A minibinder against a Nocardia ester cyclase

The target was an ester cyclase from Nocardia colli, or possibly one domain of it.

Target sequence: MKIMSSAHGDAESASREERNKQIVVDAYERMNNRDLTVFDEHPGLLALAEYMPIAWEAIPDFSSTIEQIIAENDLVAIQCIVHGTHSGSGFLGQPTGESLRFPGAWIDRVEDGKIVQHSGATHWITVLYQIGVLPISEEHNPAL

The site combined helical residues such as Tyr51, Ile54, Trp124 and Leu128 with loops carrying Phe91, Leu92 and Val133. It was largely hydrophobic, with Glu50 and Glu57 adding charge. The starting binder, 67 residues long, met it mainly through its third and fourth helices.

Starting binder: SLEEVFREWYEKAKKKNPKASEFFKDGDITPKELKNFIEFIENNMDLKDEEISIAKILAIALFASMI

Modelled complex:
């Protein structure tokens, strides 16, 4: 049996995972501060450059707070709580004034100091019930 | 797929207001197109109409699935 390990290699891996978590934390804070350059610096977030401004139009005070963060190898997993107020028009329809608080979870892959993949979801279904978009009328409840 | 379901209900919305046909170009549906369609429905169509309400909800759901 051959044991393949070194304390130096383990310490470097743990340091990289900690750096990867900080890269992700920084990117999410920049989005909260509307620093749009984050989308150019992180290829995995590029698609959000098209989506997030539309979401911010509906929820101008949209902010996410990381509640839990873990890293393993090149992956960083995040559980967040999103806060905001439905005070803008846009993809959620006319503003309702409702105060919003809903969870989200994402997995980001970090390579060479950059987020290269970003996948996950938020509980938008919760928002739709809070602002009255759901439920659909019971007499017209279609199967989806 | 959610997109296929949305497209079925979008066809119903177009029958009720032909200007609804102007929101989606050939190819993939974009988030800006979805937002513009949702705003069009809110401003120009009867939200008490079941088919219109469902089309709006599906457009919102499709947008949300892209975030």
């Amino acid at each position: 049996m051959k044991i393949m390990s070194s304390a130096h290699g383990d310490a470097e891996s743990a340091s990289r995972e900690e750096r990867n978590k900080q890269i992700v934390v920084d990117a999410y804070e920049r989005m909260n501060n509307r620093d749009l350059t984050v989308f150019d610096e992180h290829p995995g977030l590029l698609a959000l450059a098209e989506y997030m401004p539309i979401a911010w139009e509906a929820i101008p005070d949209f902010s996410s707070t990381i509640e839990q963060i873990i890293a393993e190898n090149d992956l960083v997993a995040i559980q967040c709580i999103v806060h905001g107020t439905h005070s803008g028009s846009g993809f959620l329809g006319q503003p309702t004034g409702e105060s919003l608080r809903f969870p989200g979870a994402w997995i980001d892959r970090v390579e060479d100091g950059k987020i290269v993949q970003h996948s996950g979801a938020t509980h938008w279904i919760t928002v739709l019930y809070q602002i009255g978009v759901l439920p659909i009328s019971e007499e017209h409840n279609p199967a989806l | 797929s959610l997109e296929e379901v949305f497209r079925e209900w979008y066809e119903k919305a177009k029958k009720k207001n032909p200007k609804a046909s102007e929101f989606f170009k050939d190819g993939d549906i974009t988030p800006k197109e979805l937002k513009n369609f949702i705003e069009f429905i809110e401003n120009n169509m009867d939200l008490k109409d079941e088919e219109i309400s469902i089309a709006k909800i599906l457009a919102i759901a499709l947008f949300a699935s892209m975030i």

Each variant was built on the best design so far, the incumbent, and compared with it. All structures and binding outcomes here were computed, and nothing was measured.

The first variant was L58M/I67R. Binder Leu58 had no regular contact with the target, while the terminal Ile67 lay against target Tyr51 and Trp124. The predicted effect was strongly negative, and the binder could not be placed reliably. A charge among those rings may have been costly, though Met58 could also have contributed.

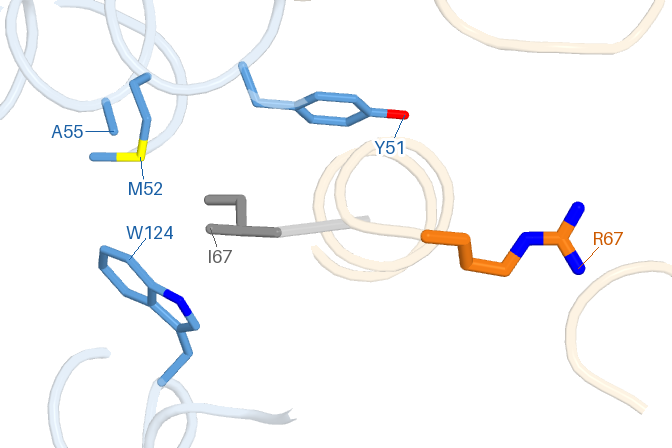
I67R laid onto the earlier pose near target Tyr51 and Trp124, with the old side chain gray, the new one orange and target residues blue. The close-ups each come from a single predicted structure, whose polar contacts are dashed; the text counts only contacts that most of the models share.

In E42N/L58A/I60A, binder Glu42 had hydrogen-bonded to the backbone of target Gln94, Leu58 had no partner, and Ile60 had nestled among target Phe91, Leu92, Leu128 and Val133. This had a negative predicted effect and left the binding mode uncertain. Alanine probably underfilled the hydrophobic patch, and the shorter asparagine may not have reached the loop.

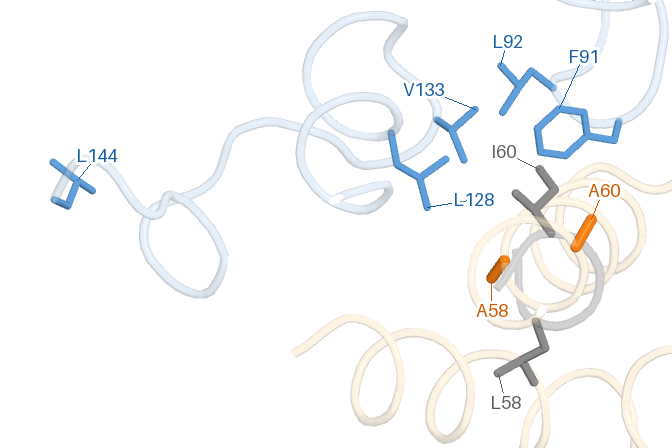
I60A and L58A, with target Phe91, Leu92, Leu128 and Val133.

I54T/I60Q changed the same Ile60 along with binder Ile54, which touched target Ile136. The predicted effect was about neutral, and the incumbent stayed. The binder took a different pose, with Thr54 free of the target and Gln60 touching target Phe91 and hydrogen-bonding to its backbone. That bond may have offset the lost hydrophobic contact.

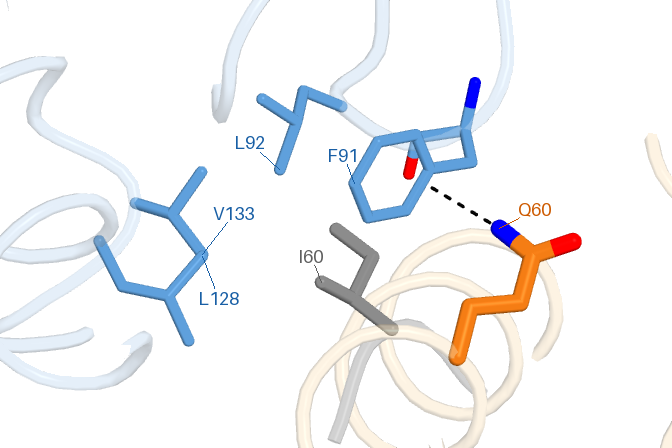
I60Q, with target Phe91, Leu92, Leu128 and Val133.

P31I/I54W replaced binder Pro31, which rested on target Glu50 and Tyr51, and binder Ile54, the neighbor of target Ile136. A large negative effect was predicted, with no dependable arrangement of the two chains. Proline often suits the start of a helix, so losing it may have mattered, as may tryptophan's bulk.

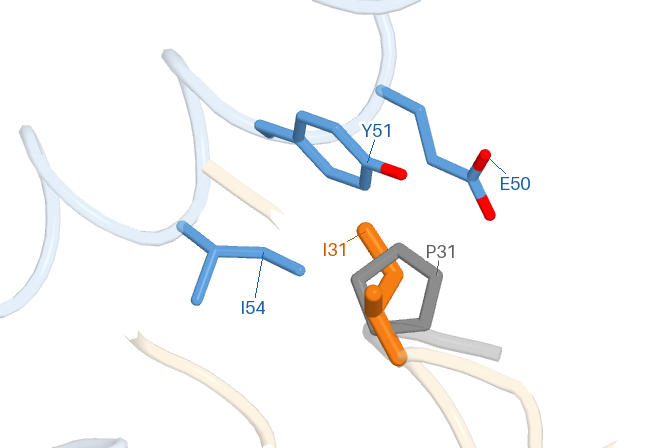
P31I, with target Glu50, Tyr51 and Ile54.

T30L/M66L altered binder Thr30, a loop residue without a lasting target contact, and Met66, which leaned on target Tyr51. The predicted effect was sharply negative, and the complex was poorly defined. Threonine may have capped the third helix, or branched leucine may have fitted the tyrosine less well than flexible methionine.

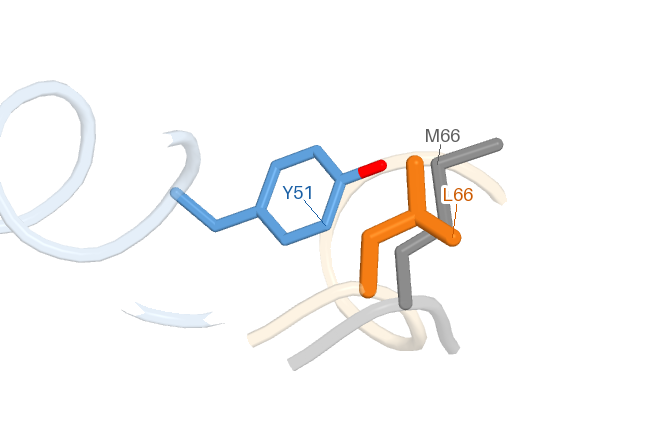
M66L, with target Tyr51.

Next came P31F/I38L, at binder Pro31, beside target Glu50 and Tyr51, and Ile38, which met target Phe91. Its predicted effect was heavily negative, and no trustworthy pose emerged. Both larger replacements for Pro31 had now fared badly, suggesting limited room or a need for proline's rigidity, although neither was tested alone.

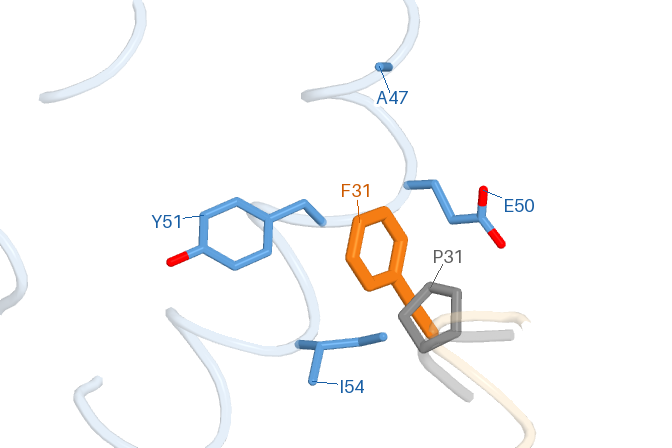
P31F, with target Glu50, Tyr51 and Ile54.

K35F/L58M paired a substitution at the noncontacting binder Leu58 with one at Lys35, which touched target Ile54 and Gly90 and formed a salt bridge with Glu57. The prediction showed a large negative effect and an unresolved interface. Phenylalanine could not pair with the glutamate, a plausible cost, but Met58 was again a possible culprit.

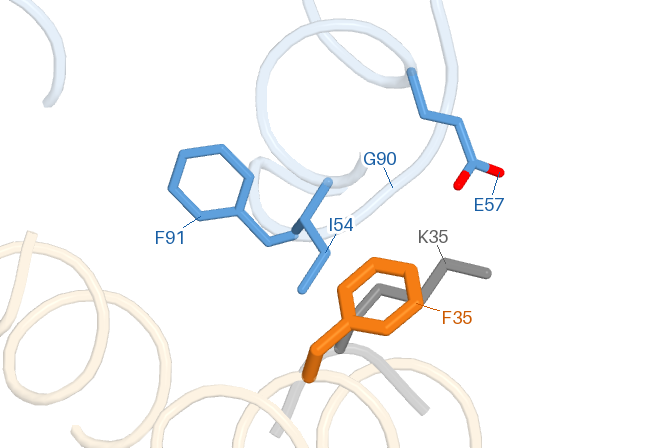
K35F, with target Ile54, Glu57, Gly90 and Phe91.

I54A/F63M/A64P changed three residues in the binder's fourth helix. Ile54 had touched target Ile136, Phe63 had sat among target Tyr51, Ile54 and Phe91, and Ala64 had faced target Trp124. The predicted effect was strongly negative, with the binder's position in doubt. Proline likely disrupted the helix, while the other substitutions removed hydrophobic surface.

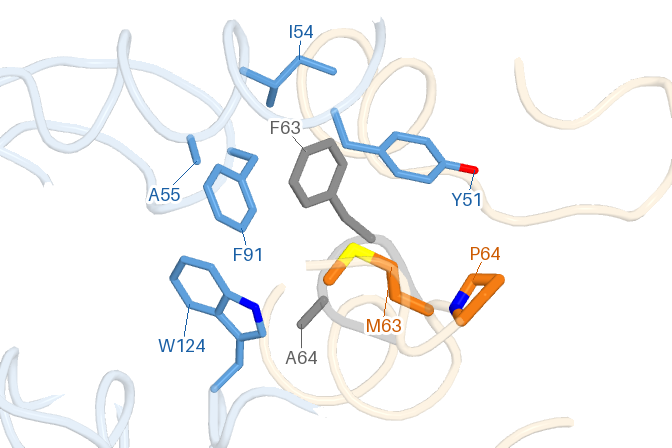
F63M and A64P, with target Tyr51, Ile54, Phe91 and Trp124.

K35N/E42R replaced the binder's salt-bridging Lys35 and its Glu42, which held the backbone of target Gln94. Here the predicted effect was negative. Asn35 kept only the contact with target Ile54, and Arg42 hydrogen-bonded to the backbones of target Gly90 and Phe91. The pose shifted, parting binder Glu39 from target Glu57 and Gly90, and binder Ile57 from target Leu134. The new bonds apparently did not repay the lost ones.

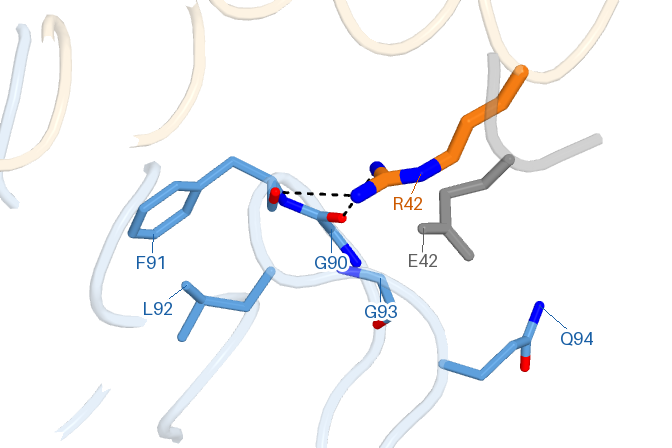
E42R, with the target loop from Gly90 to Gln94.

In E39R/F63D/M66L, binder Glu39 had touched target Gly90 near the like-charged Glu57, Phe63 had lain among target Tyr51, Ile54 and Phe91, and Met66 had met that tyrosine. The effect was predicted to be negative, and the docking was uncertain. Any relief of charge repulsion was probably outweighed by putting aspartate in hydrophobic surroundings.

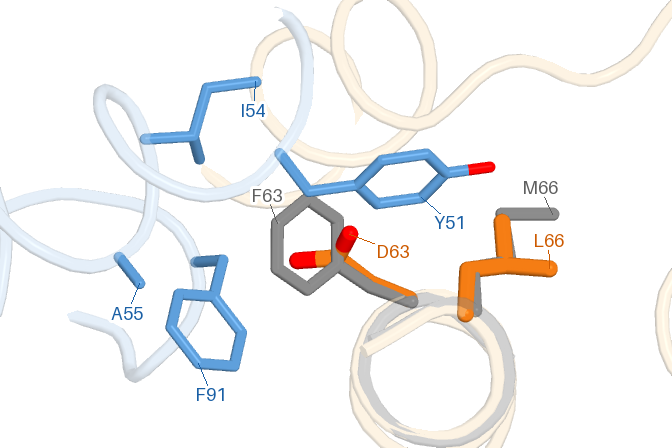
F63D and M66L laid onto the earlier pose, with target Tyr51, Ile54 and Phe91.

E42D/E50W/I67N acted on binder Glu42, by target Gly93 and Gln94, binder Glu50, by target His140, and binder Ile67, by target Tyr51 and Trp124. A negative predicted effect followed, without a reliable complex. Aspartate may have been too short for the backbone bond and asparagine too polar for the rings, while tryptophan's part was unclear.

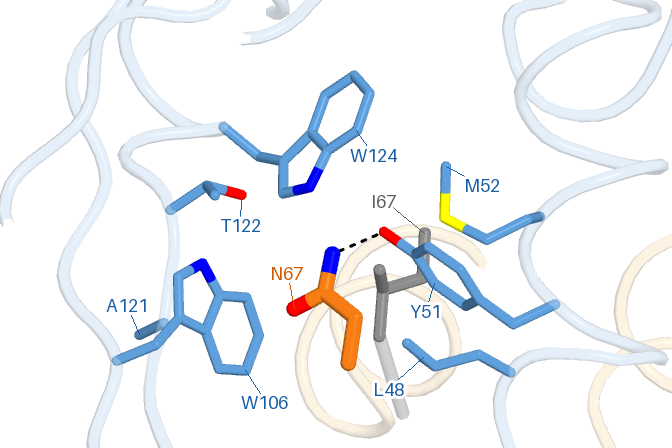
I67N, with target Leu48, Tyr51, Trp106 and Trp124.

K56I/I60T changed binder Lys56, which had no persistent target contact, and Ile60, amid target Phe91, Leu92, Leu128 and Val133. The predicted effect was positive, and this became the incumbent. Ile56 reached target Leu92, Gly93 and Val133, while Thr60 sat against Phe91, Trp124 and Leu128. Binder Glu42 gained another hydrogen bond to target Gln94 and binder Pro31 met target Ile54, though binder Ile67 left target Trp124. The pair seemed to share out the patch, with isoleucine covering what the smaller threonine gave up, but neither could be credited alone.

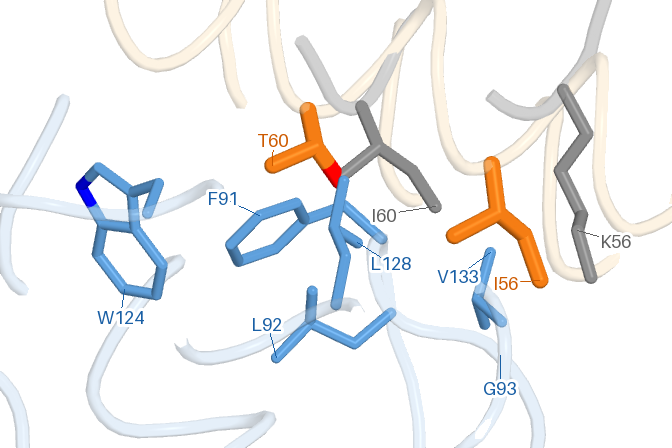
I60T and K56I, with target Phe91, Leu92, Gly93, Trp124, Leu128 and Val133.

S53Y/T60F put aromatic rings at binder Ser53, which grazed target Val133, and Thr60, beside target Phe91, Trp124 and Leu128. The predicted effect was severely negative, and the binder found no convincing position. Either ring could have crowded the interface.

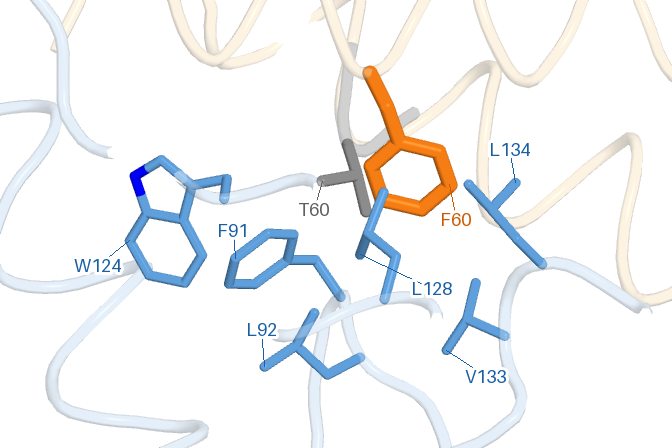
T60F, with target Phe91, Leu92, Trp124 and Leu128.

K35H/I56V/F63P altered the binder's salt-bridging Lys35, its Ile56 by target Leu92, Gly93 and Val133, and its Phe63, now among target Tyr51, Ile54, Ala55, Phe91 and Trp124. The modelled effect was large and negative, leaving the pose undetermined. Proline removed a ring and probably bent the helix, while histidine and valine offered less charge and less reach, respectively.

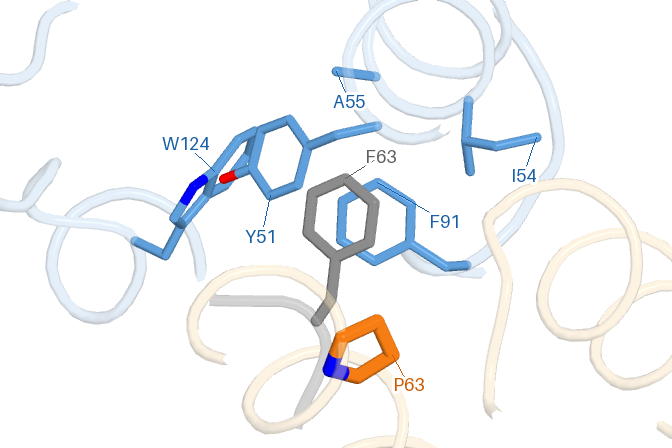
F63P laid onto the earlier pose, with target Tyr51, Ile54, Phe91 and Trp124.

T60I/F63W enlarged binder Thr60 and Phe63, which both touched target Phe91 and Trp124. This had a strongly negative predicted effect and gave no credible interface. Ile60 had been accommodated in the starting design, so tryptophan's size was the likelier problem, though isoleucine might have fitted poorly alongside binder Ile56.

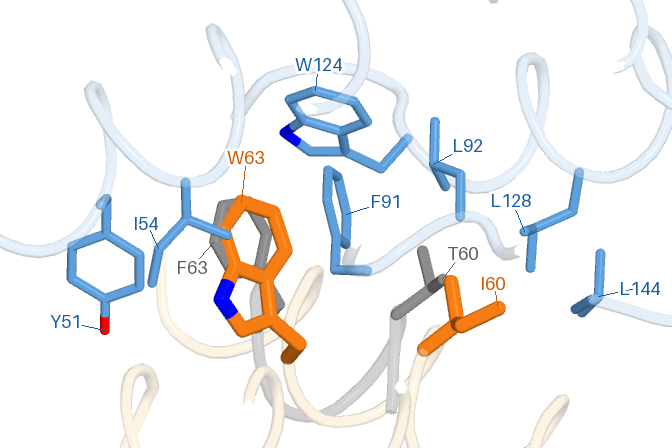
F63W and T60I, with target Tyr51, Phe91, Trp124 and Leu128.

E39D/S53A/T60S trimmed binder Glu39 at target Gly90, Ser53 at the edge of target Val133, and Thr60 at target Phe91, Trp124 and Leu128. The predicted effect was very negative, and the binding mode became unclear. Serine lacks threonine's methyl group, which may have mattered against these hydrophobic residues, but it was not tested separately.

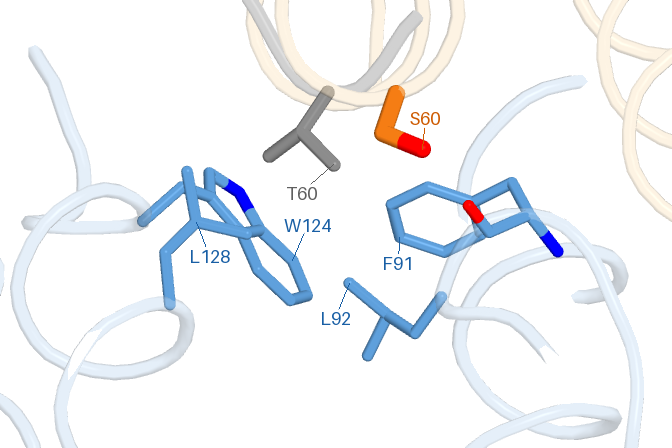
T60S laid onto the earlier pose, with target Phe91, Trp124 and Leu128.

V5E/S53N changed binder Val5, in the first helix and off the interface, and Ser53, which only brushed target Val133. A positive effect was predicted, and both substitutions passed into the incumbent. Asn53 made fuller contact with the valine, perhaps through its modest extra length. Glu5 had no target partner, so any contribution from it was presumably indirect.

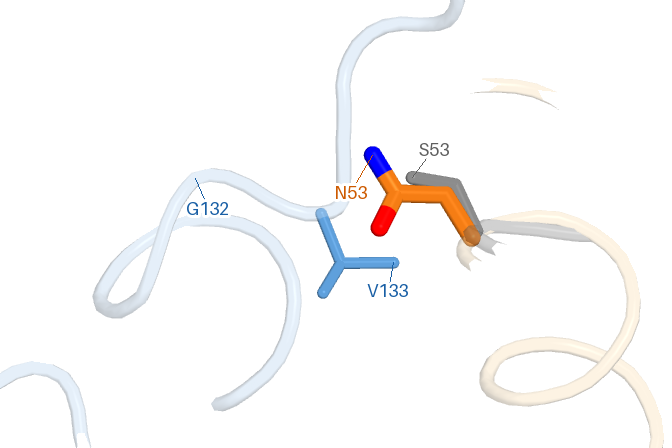
S53N, with target Gly132 and Val133.

R7W/A61L/F63Y replaced binder Arg7 and Ala61, neither in regular contact with the target, and Phe63, among target Tyr51, Ile54, Ala55, Phe91 and Trp124. The predicted effect was positive, and all three were kept. Tyr63 retained those contacts except Ala55 and hydrogen-bonded to the backbone of target Tyr51. Binder Glu50 also reached target Ser137, while binder Lys32 lost touch with target Ile54. A ring of similar size with an added hydroxyl plausibly helped, although Trp7 and Leu61, still off the interface, might have acted through the fold.

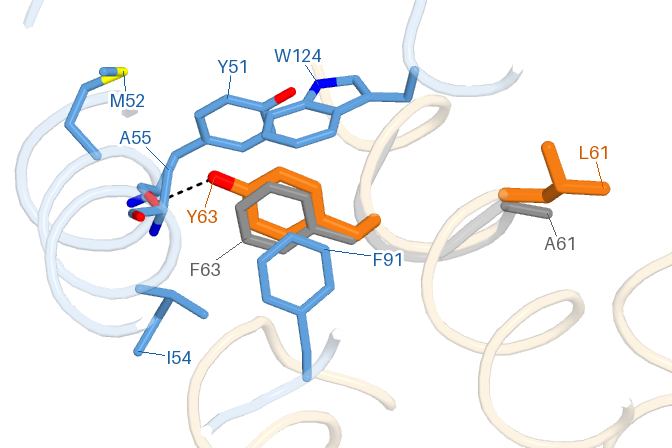
F63Y and A61L, with target Tyr51, Ile54, Phe91 and Trp124.

That variant was the best overall, carrying V5E/R7W/S53N/K56I/I60T/A61L/F63Y. Its predicted binding was far better than the starting design's, and its interface was modelled with confidence.

Final binder: SLEEEFWEWYEKAKKKNPKASEFFKDGDITPKELKNFIEFIENNMDLKDEEINIAIILATLLYASMI

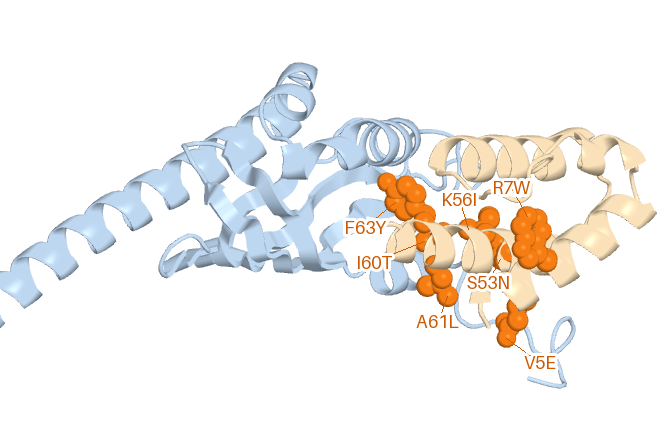
The final complex, with the target pale blue, the binder pale orange and side chains that differ from the start as orange spheres.

The predictions favored an intact fourth helix with closely sized side chains along the target's hydrophobic surface. That meant binder Ile56 and Ile57 against the target loops around Leu92 and Val133, Asn53 at that valine, and a compact Thr60 by target Phe91 and Leu128. Binder Tyr63 supplied a ring and a backbone hydrogen bond at target Tyr51, with a small Ala64 facing target Trp124 and a hydrophobic Ile67 near target Leu48, Tyr51 and Trp106. On the third helix, they favored keeping binder Pro31 by target Tyr51, Ile38 on target Phe91, Lys35 paired with target Glu57, and Glu42 bonded to target Gln94.

Because substitutions always came in groups, the cautions were inferences too. The predictions disfavored proline within the binder's fourth helix, larger residues at 31, loss of the charge at 35, and polar residues at 67. They also went against alanine, serine or phenylalanine at 60, and against anything at 63 that lost the aromatic ring or enlarged it to tryptophan.